User: The target is a peptidase inhibitor I78 family protein from Roseicyclus.

Target sequence: MRPMIALALALLPACVQAQSDDACGAAGFQGLIGQTGQIARLLELAQPARVIGPGDMVTMDYRPDRINFEIDDHDRIAVVRCG

Starting binder: QVIEYEEDEEDRPPNPPSGSPRLLYRYARIRKYGNRYSLLFKMILRRPDGSLEPAQIRANTDDESEVREYRRIFQRLYNVLASQ

Modelled complex:
Amino acid sequence: MRPMIALALALLPACVQAQSDDACGAAGFQGLIGQTGQIARLLELAQPARVIGPGDMVTMDYRPDRINFEIDDHDRIAVVRCG
Amino acid sequence: QVIEYEEDEEDRPPNPPSGSPRLLYRYARIRKYGNRYSLLFKMILRRPDGSLEPAQIRANTDDESEVREYRRIFQRLYNVLASQ
């Protein structure tokens, strides 16, 4: 058996290791991108949540457990991220 | 006067596909107090780490057309989350 390159592990870098970076659960809400911003405004979650409208100034206080719904100029959800 | 409705067949969104790993539970309730509607739509989601995440929509209105809009929004949310 040739010494197999643990390439699969290297291909997983793992470098992302971003499991902890999704403390707010944003991955589960990516499907809402493109949907009406009203969903974000009405949705109540266990984690802290913030709806950021077009032109809103975002605070620079980073909260890894806070989910953010950024709304575009067409009142659609454009970004779902932690912070 | 408090009129309490739980989800019925006309208010119930379709059940998620069998074996959906994310959406575990859904519930809808509409109450009417006089001319005012109080809506509660709840769900329980499973996070990738296996933990449970409650999510809900609450709304109040005296406009029946808004009731229909909120039900449509809730159905859309359900459909999106069930397809993940």

Every structure and binding outcome here comes from prediction, and none from measurement.

The first design changes the binder with I57V and L77F. On strand 3, I57 rests against the target's L42 and L43, while helix residue L77 meets target L32. How does it fare?

Expert: The calculation disfavors it. V57 keeps the same partners, and F77 reaches target I39 and L43 as well as L32. The smaller valine may fill its space poorly, or the ring may crowd the patch. The starting binder remains the parent sequence.

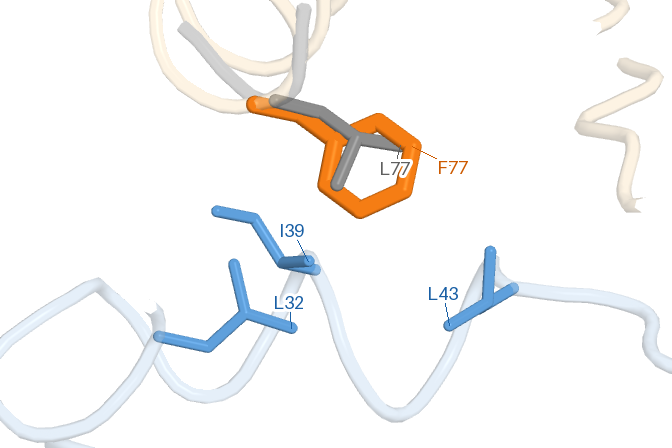
L77F beside target L32, I39 and L43, with the old side chain gray, the new one orange and target residues blue. Only one of the repeated predictions is pictured each time, with dashes for its possible hydrogen bonds; the text follows the consensus of the predictions, so the two can differ.

User: What about I57M with R76T? I57 touches the target's L42 and L43, and R76, on the helix, lies against target Q35.

Expert: This pair is predicted to be advantageous, and both changes enter the parent sequence. M57 and T76 keep the old partners, and each adds target I39. Flexible methionine and compact threonine plausibly fit well around that hydrophobic side chain, though their contributions cannot be separated.

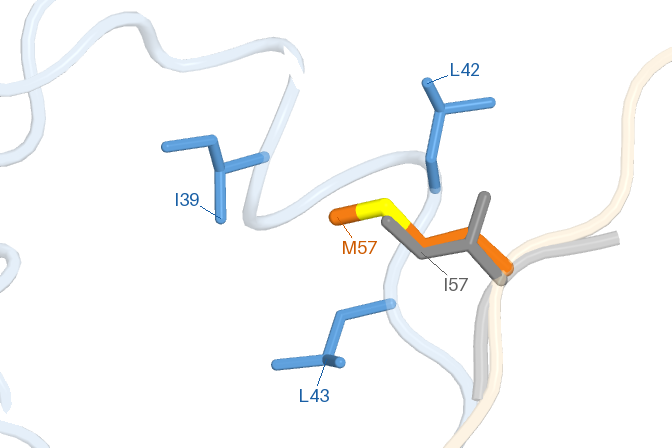
I57M with target I39, L42 and L43.

User: Next come E53N, P54Y and I73V. E53 grazes the target's F29 and residues 45 to 47, P54 sits on target A46, and I73 contacts target Q38, I39 and L42.

Expert: The design is disfavored. N53 has no lasting contact, Y54 only brushes target L45 and A46, and V73 retains just I39. Thinner packing on both strand and helix is the likely cost.

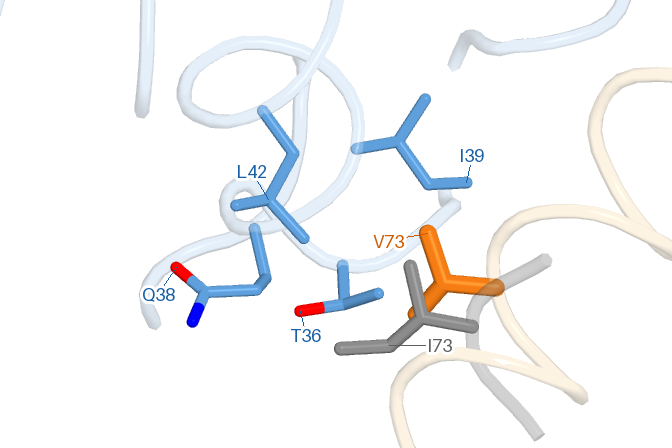
I73V with target T36, Q38, I39 and L42.

User: And D8R with E53Q? D8 is in a loop with no stable target contact, and E53 only skims the target around F29 and Q47.

Expert: These are predicted to be tolerated, with no clear gain, so the parent sequence stands. R8 stays off the target. Q53 packs against target F29 and hydrogen-bonds to Q47, while F29 trades the binder's L45 for its L81. The gains and the loss may roughly cancel.

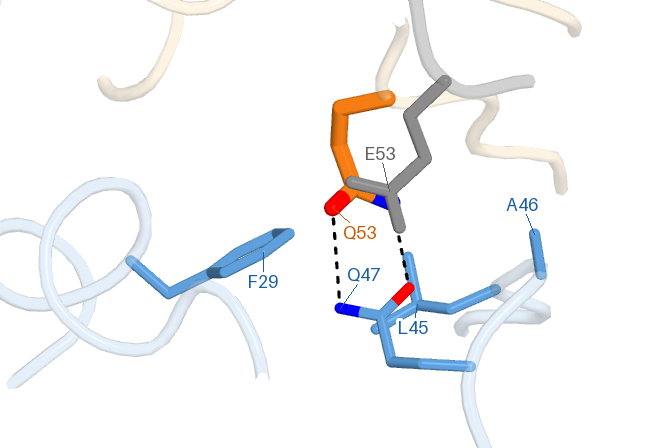
E53Q with target F29, L45, A46 and Q47.

User: Consider R22L, A55N and Y70R. R22 hydrogen-bonds to the backbone of target G28, A55 lightly touches target residues 43 to 45, and Y70 covers target L42.

Expert: The calculation disfavors this combination. L22 loses the hydrogen bond, while R70 still meets target L42. N55 bonds to the backbone of target E44, but the binder's Q56 loses its hydrogen bonds to that residue, including the one between backbones. Disturbed strand pairing could explain the result.

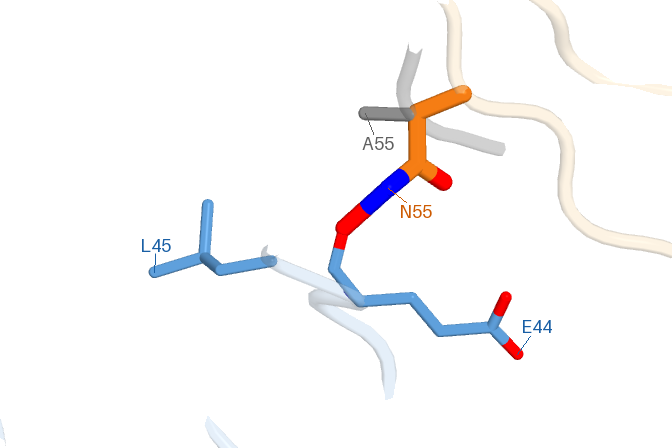
A55N near target E44 and L45, with the old binder overlaid on the new pose.

User: How do Y33V, E53D and M57F do? Y33 makes no regular target contact, E53 makes only glancing ones, and M57 lies across the target's I39, L42 and L43.

Expert: Together they are predicted to be damaging. Neither V33 nor D53 engages the target, F57 keeps only target L42, and the binder's T76 slips off I39. A rigid ring probably follows this surface less well than methionine does.

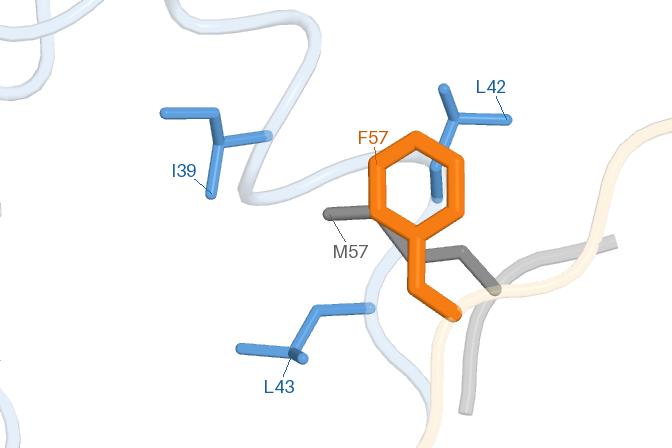
M57F with target I39, L42 and L43.

User: Take A55L, M57E and L77V. A55 brushes target residues 43 to 45, M57 spans target I39, L42 and L43, and L77 contacts target L32 and I39.

Expert: This design is disfavored by the calculation. L55 gains packing on target L43 and L45, but E57 loses I39, V77 loses L32, and the binder's T76 leaves Q35 and I39. Placing a carboxylate against leucines is probably costly, since it sheds water without finding a polar partner.

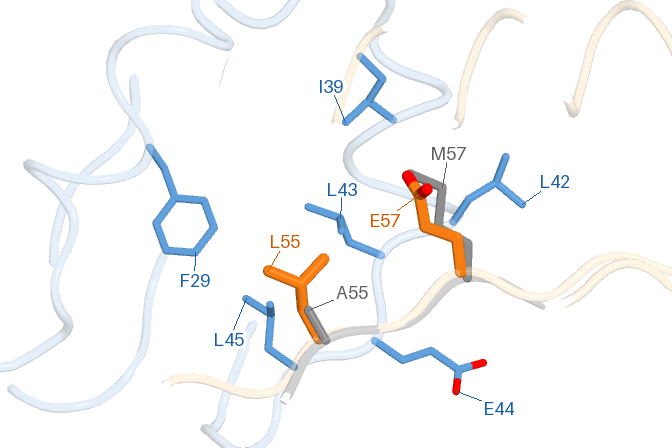
M57E and A55L with target F29, I39 and L42 through L45.

User: What happens with K42E, Q56R and R71M? K42 and R71 have no steady partner on the target. Q56 pairs its backbone with target E44 and makes a further hydrogen bond to it.

Expert: The prediction is essentially unchanged, and none is carried forward. R56 preserves the backbone pairing and forms a salt bridge with target E44, while the binder's E42 and M71 stay off the target. Swapping one exposed polar interaction for another seems to matter little.

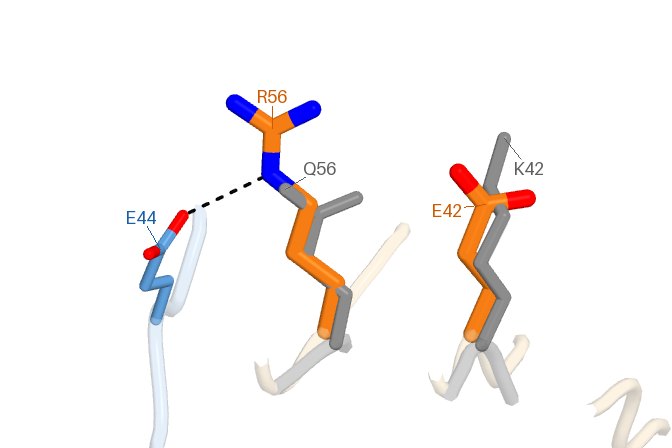
Q56R and K42E, with target E44.

User: Now L45V, R47Y and M57W. The binder's L45 rests on target F29, R47 hydrogen-bonds to target Q47, and M57 touches target I39, L42 and L43.

Expert: The calculation strongly disfavors them. V45 hardly reaches F29, although Y47 keeps the Q47 bond and adds target C24. W57 retains methionine's partners and bonds to the backbone of target I39. However, the binder's P54, I73 and T76 lose target A46, L42 and I39, respectively, so the bulky indole may be displacing its neighbors.

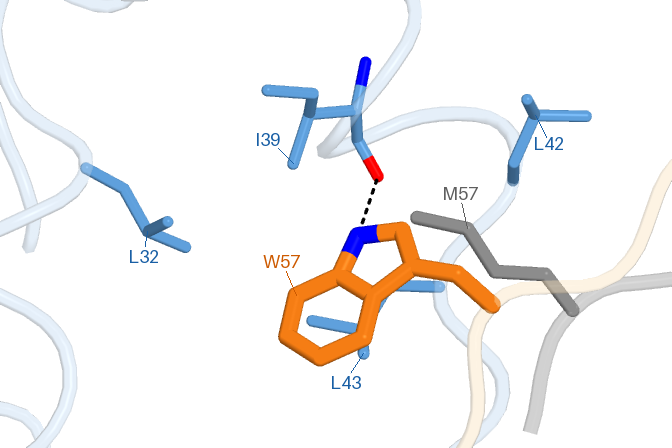
M57W with target L32, I39, L42 and L43.

User: What of R22E and L45K? R22 bonds to the target's G28 backbone, and the binder's L45 lies on target F29.

Expert: Predicted binding suffers. E22 loses hold of the target, and K45 leaves F29, merely grazing G28. The binder's I73 and T76 also lose packing. Lysine is probably a poor substitute for leucine beside an aromatic ring, though either change could be responsible.

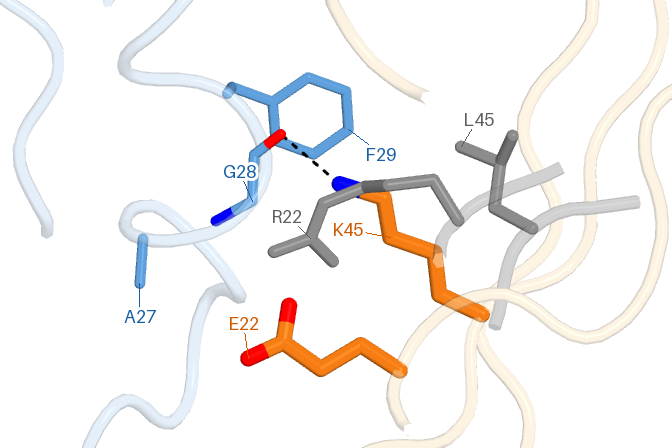
L45K and R22E with target A27, G28 and F29.

User: Suppose the changes are R22T, V80D and L81Y. R22 holds target G28, V80 sits against target G31, L32 and Q35, and L81 just brushes G28.

Expert: They are predicted to be damaging, and the binder shifts on the target. T22 makes no stable contact, Y81 takes up a bond to the G28 backbone, and D80 only skims G31. A new salt bridge joins binder E69 to target R76. Aspartate likely suits the small nonpolar site less well than valine.

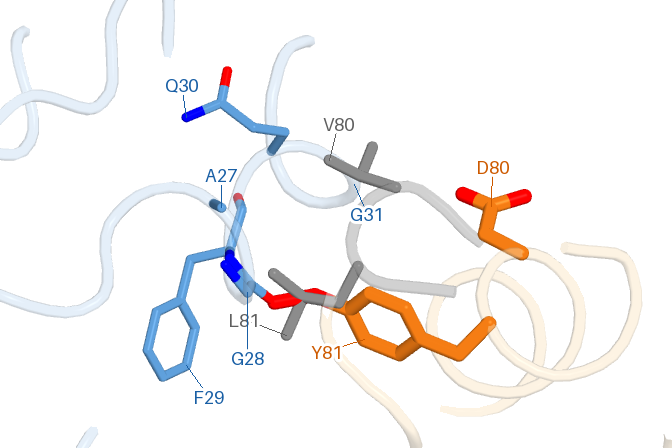
V80D and L81Y with target A27 through G31, the old binder superimposed on the new pose.

User: How about L45F, P54L and A55V? The binder's L45 contacts target F29, P54 rests on target A46, and A55 lightly touches target residues 43 to 45.

Expert: The calculation treats this as neutral, so the parent sequence stays. F45 loses its target contact and L54 makes only faint ones, but V55 packs against target F29, L43 and L45. A compact hydrophobic residue at 55 may make up for those losses.

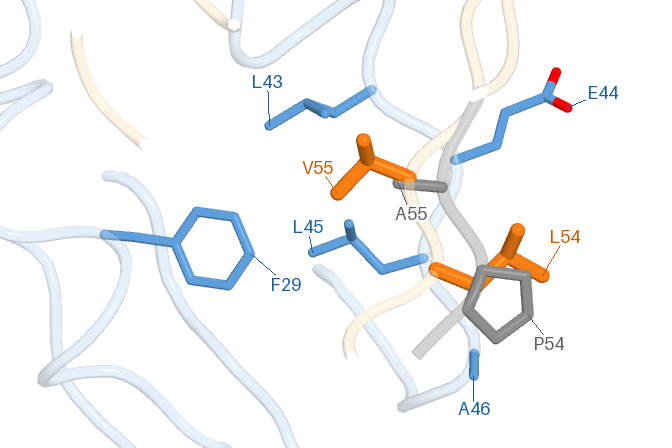
A55V and P54L with target F29 and L43 through A46.

User: Then R22Q, A55H and R58N? R22 bonds to target G28, A55 skims the target near E44, and R58 forms a salt bridge with E44.

Expert: These are predicted to be severely damaging. Q22 loses its contact, H55 scarcely meets the target, and N58 replaces the salt bridge with a hydrogen bond. The binder's L45, P54 and I73 lose packing too. Histidine may fit poorly along the strand, but no single change can be blamed.

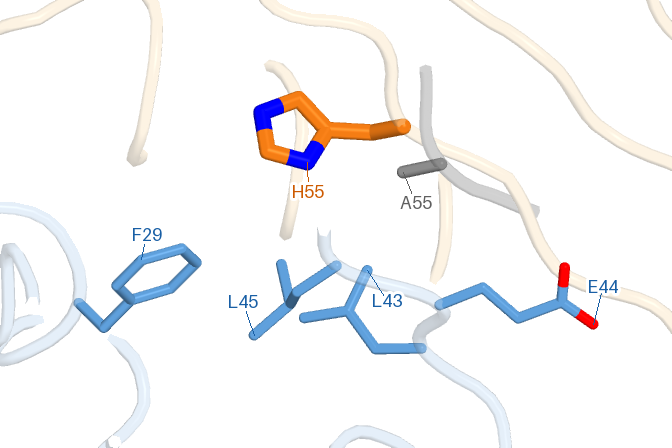
A55H with target F29, L43, E44 and L45.

User: What do R58E, L77V and Q84M do? R58 pairs with the charge of target E44, L77 touches target L32 and I39, and Q84 grazes target G31.

Expert: They are predicted to be tolerated, without displacing the parent sequence. E58 puts a like charge near target E44, V77 keeps only I39, and M84 has no lasting contact. The contacts do not explain why this costs so little, but the salt bridge appears dispensable here.

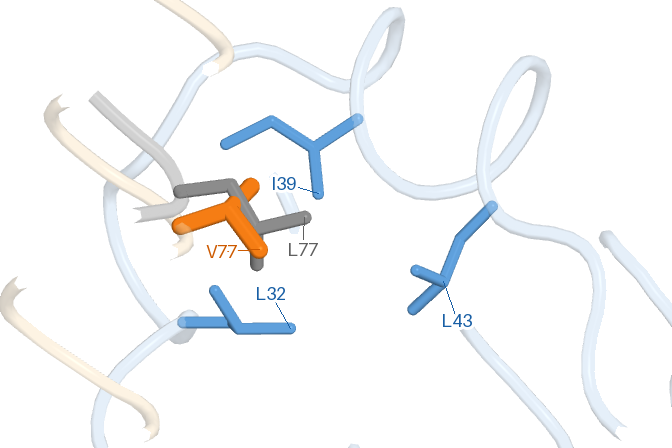
L77V with target L32, I39 and L43.

User: Next are R22D, R47Q and E53T. R22 and R47 hydrogen-bond to the target's G28 and Q47, respectively, and E53 makes only slight contact.

Expert: The calculation sees little difference, and the parent sequence is retained. Both arginine bonds disappear, while T53 settles against target A46. These peripheral bonds therefore seem optional, and losing R22 may not be what hurt the earlier designs that replaced it.

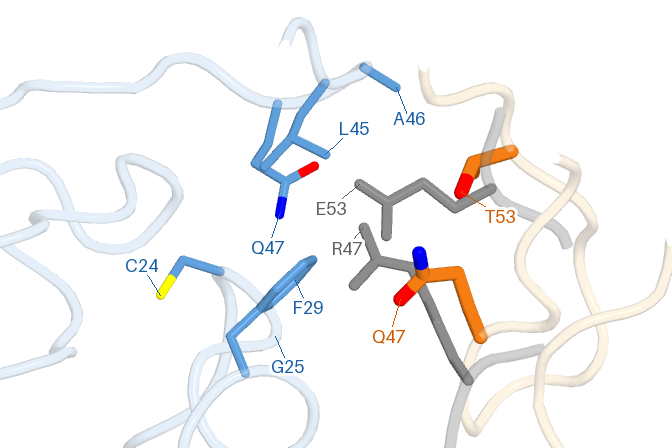
E53T and R47Q with target C24, G25, F29, L45, A46 and Q47.

User: And A55K, L77V and V80K? A55 brushes target residues 43 to 45, L77 meets target L32 and I39, and V80 contacts target G31, L32 and Q35.

Expert: This set is disfavored. K55 reaches target F29, but V77 and K80 both let go of L32, and K80 also leaves G31. Since L77V appeared in a tolerated design, the lysines are the likelier problem, bringing charge to mostly nonpolar surfaces.

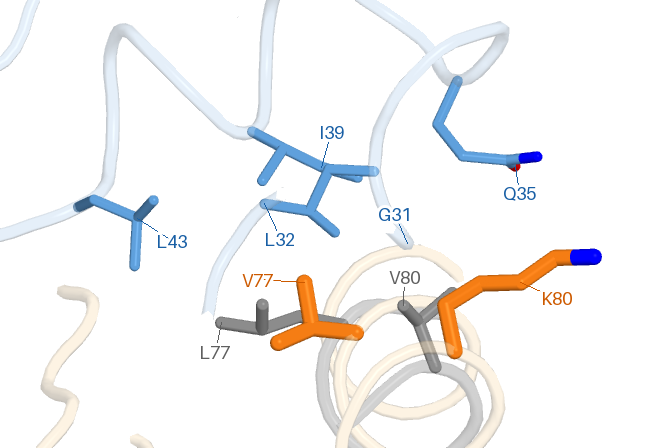
V80K and L77V with target G31, L32, Q35, I39 and L43.

User: Consider D8R, S20A and I73L. Loop residues D8 and S20 have no regular target contact, while I73 lies against target Q38, I39 and L42.

Expert: The calculation favors this design, which becomes the parent sequence. R8 and A20 stay off the target, and L73 keeps Q38 and I39 but not L42. The binder's L77 takes over target L43 from M57, and its E53 and L81 replace L45 on target F29. Leucine's shape and greater helix preference may help the helix settle, though its effect is not isolated.

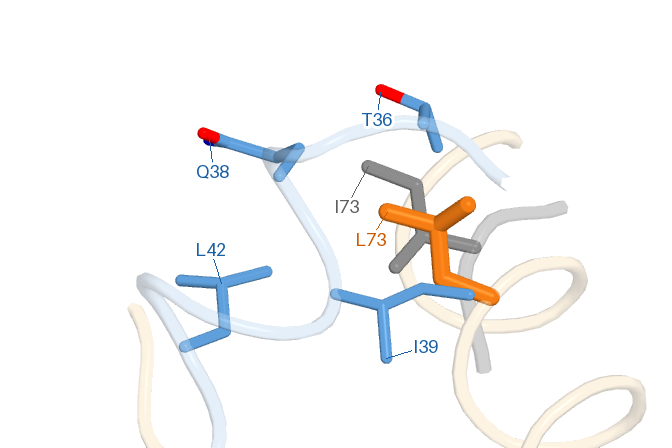
I73L with target T36, Q38, I39 and L42.

User: What about M57K and T76L? M57 now touches the target's I39 and L42, and T76 touches its Q35 and I39.

Expert: The pair is heavily disfavored, and the pose moves. L76 keeps threonine's partners. K57 stays on target L42 but abandons I39 and forms a salt bridge with E44, which loses some of its contact with the binder's Q56. That bridge apparently cannot offset a charge in the hydrophobic center, although the larger L76 may contribute.

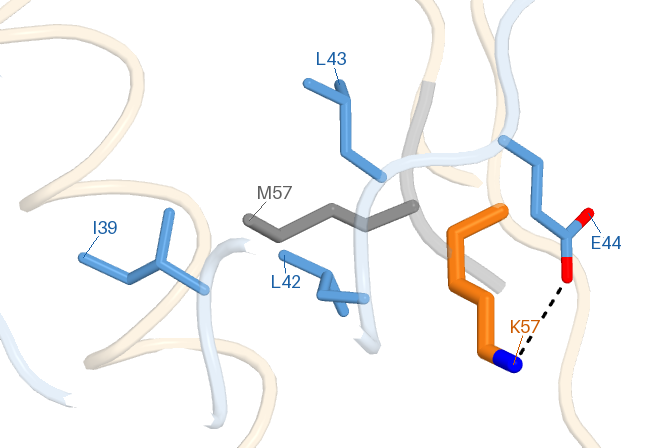
M57K with target I39, L42, L43 and E44.

User: How do L23V, K42E and D62V fare? All three binder positions lie on strands and lack steady target contacts.

Expert: They are predicted to be advantageous and join the parent sequence. None of the new side chains engages the target. Elsewhere, binder L45 regains target F29 and V80 regains Q35, while T76 leaves Q35 and Q56 keeps only its backbone bond to E44. The contacts offer no clear explanation. Valine suits strands, so the benefit may come through the binder's own fold.

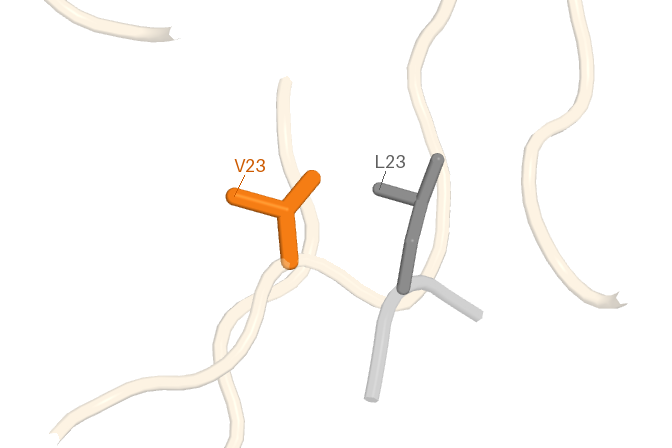
L23V, with no target residue near enough to be drawn.

User: Which design is best overall, and what does this target want from a binder?

Expert: The best is the one just described, carrying D8R, S20A, L23V, K42E, I57M, D62V, I73L and R76T. The calculation favors it by a wide margin over the start, and its predicted interface is confident.

Final binder: QVIEYEEREEDRPPNPPSGAPRVLYRYARIRKYGNRYSLLFEMILRRPDGSLEPAQMRANTVDESEVREYRRLFQTLYNVLASQ

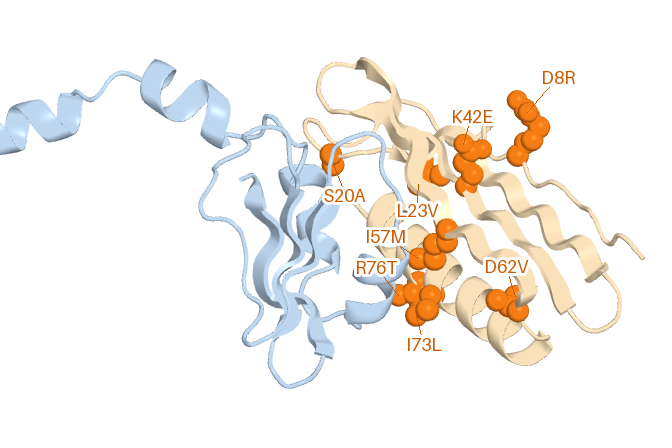
The whole final complex, with the target pale blue, the binder pale orange and side chains that differ from the start as orange spheres.

The predictions favor nonpolar coverage of the target's F29, L32, I39 and L42, beside a backbone pairing between binder residue 56 and target E44. At binder position 57 they favor flexible methionine, as every design with an aromatic or charged residue there fares worse. Along the binder's helix, they favor Y70 on target L42, leucine at 73 and compact threonine at 76 against I39, leucine at 77 on L32, and valine at 80 by G31 and L32. Binder L45 and L81 cover target F29, and P54 rests on A46.

Position 55 appears to suit a small nonpolar residue, alanine or valine. The peripheral hydrogen bonds and salt bridges of binder residues 22, 47 and 58 look replaceable. Because the changes come in groups, these preferences are inferences, but the predictions consistently argue against charge at 55, 57 and 80, and against bulky rings at 57, even when they bring a new polar contact.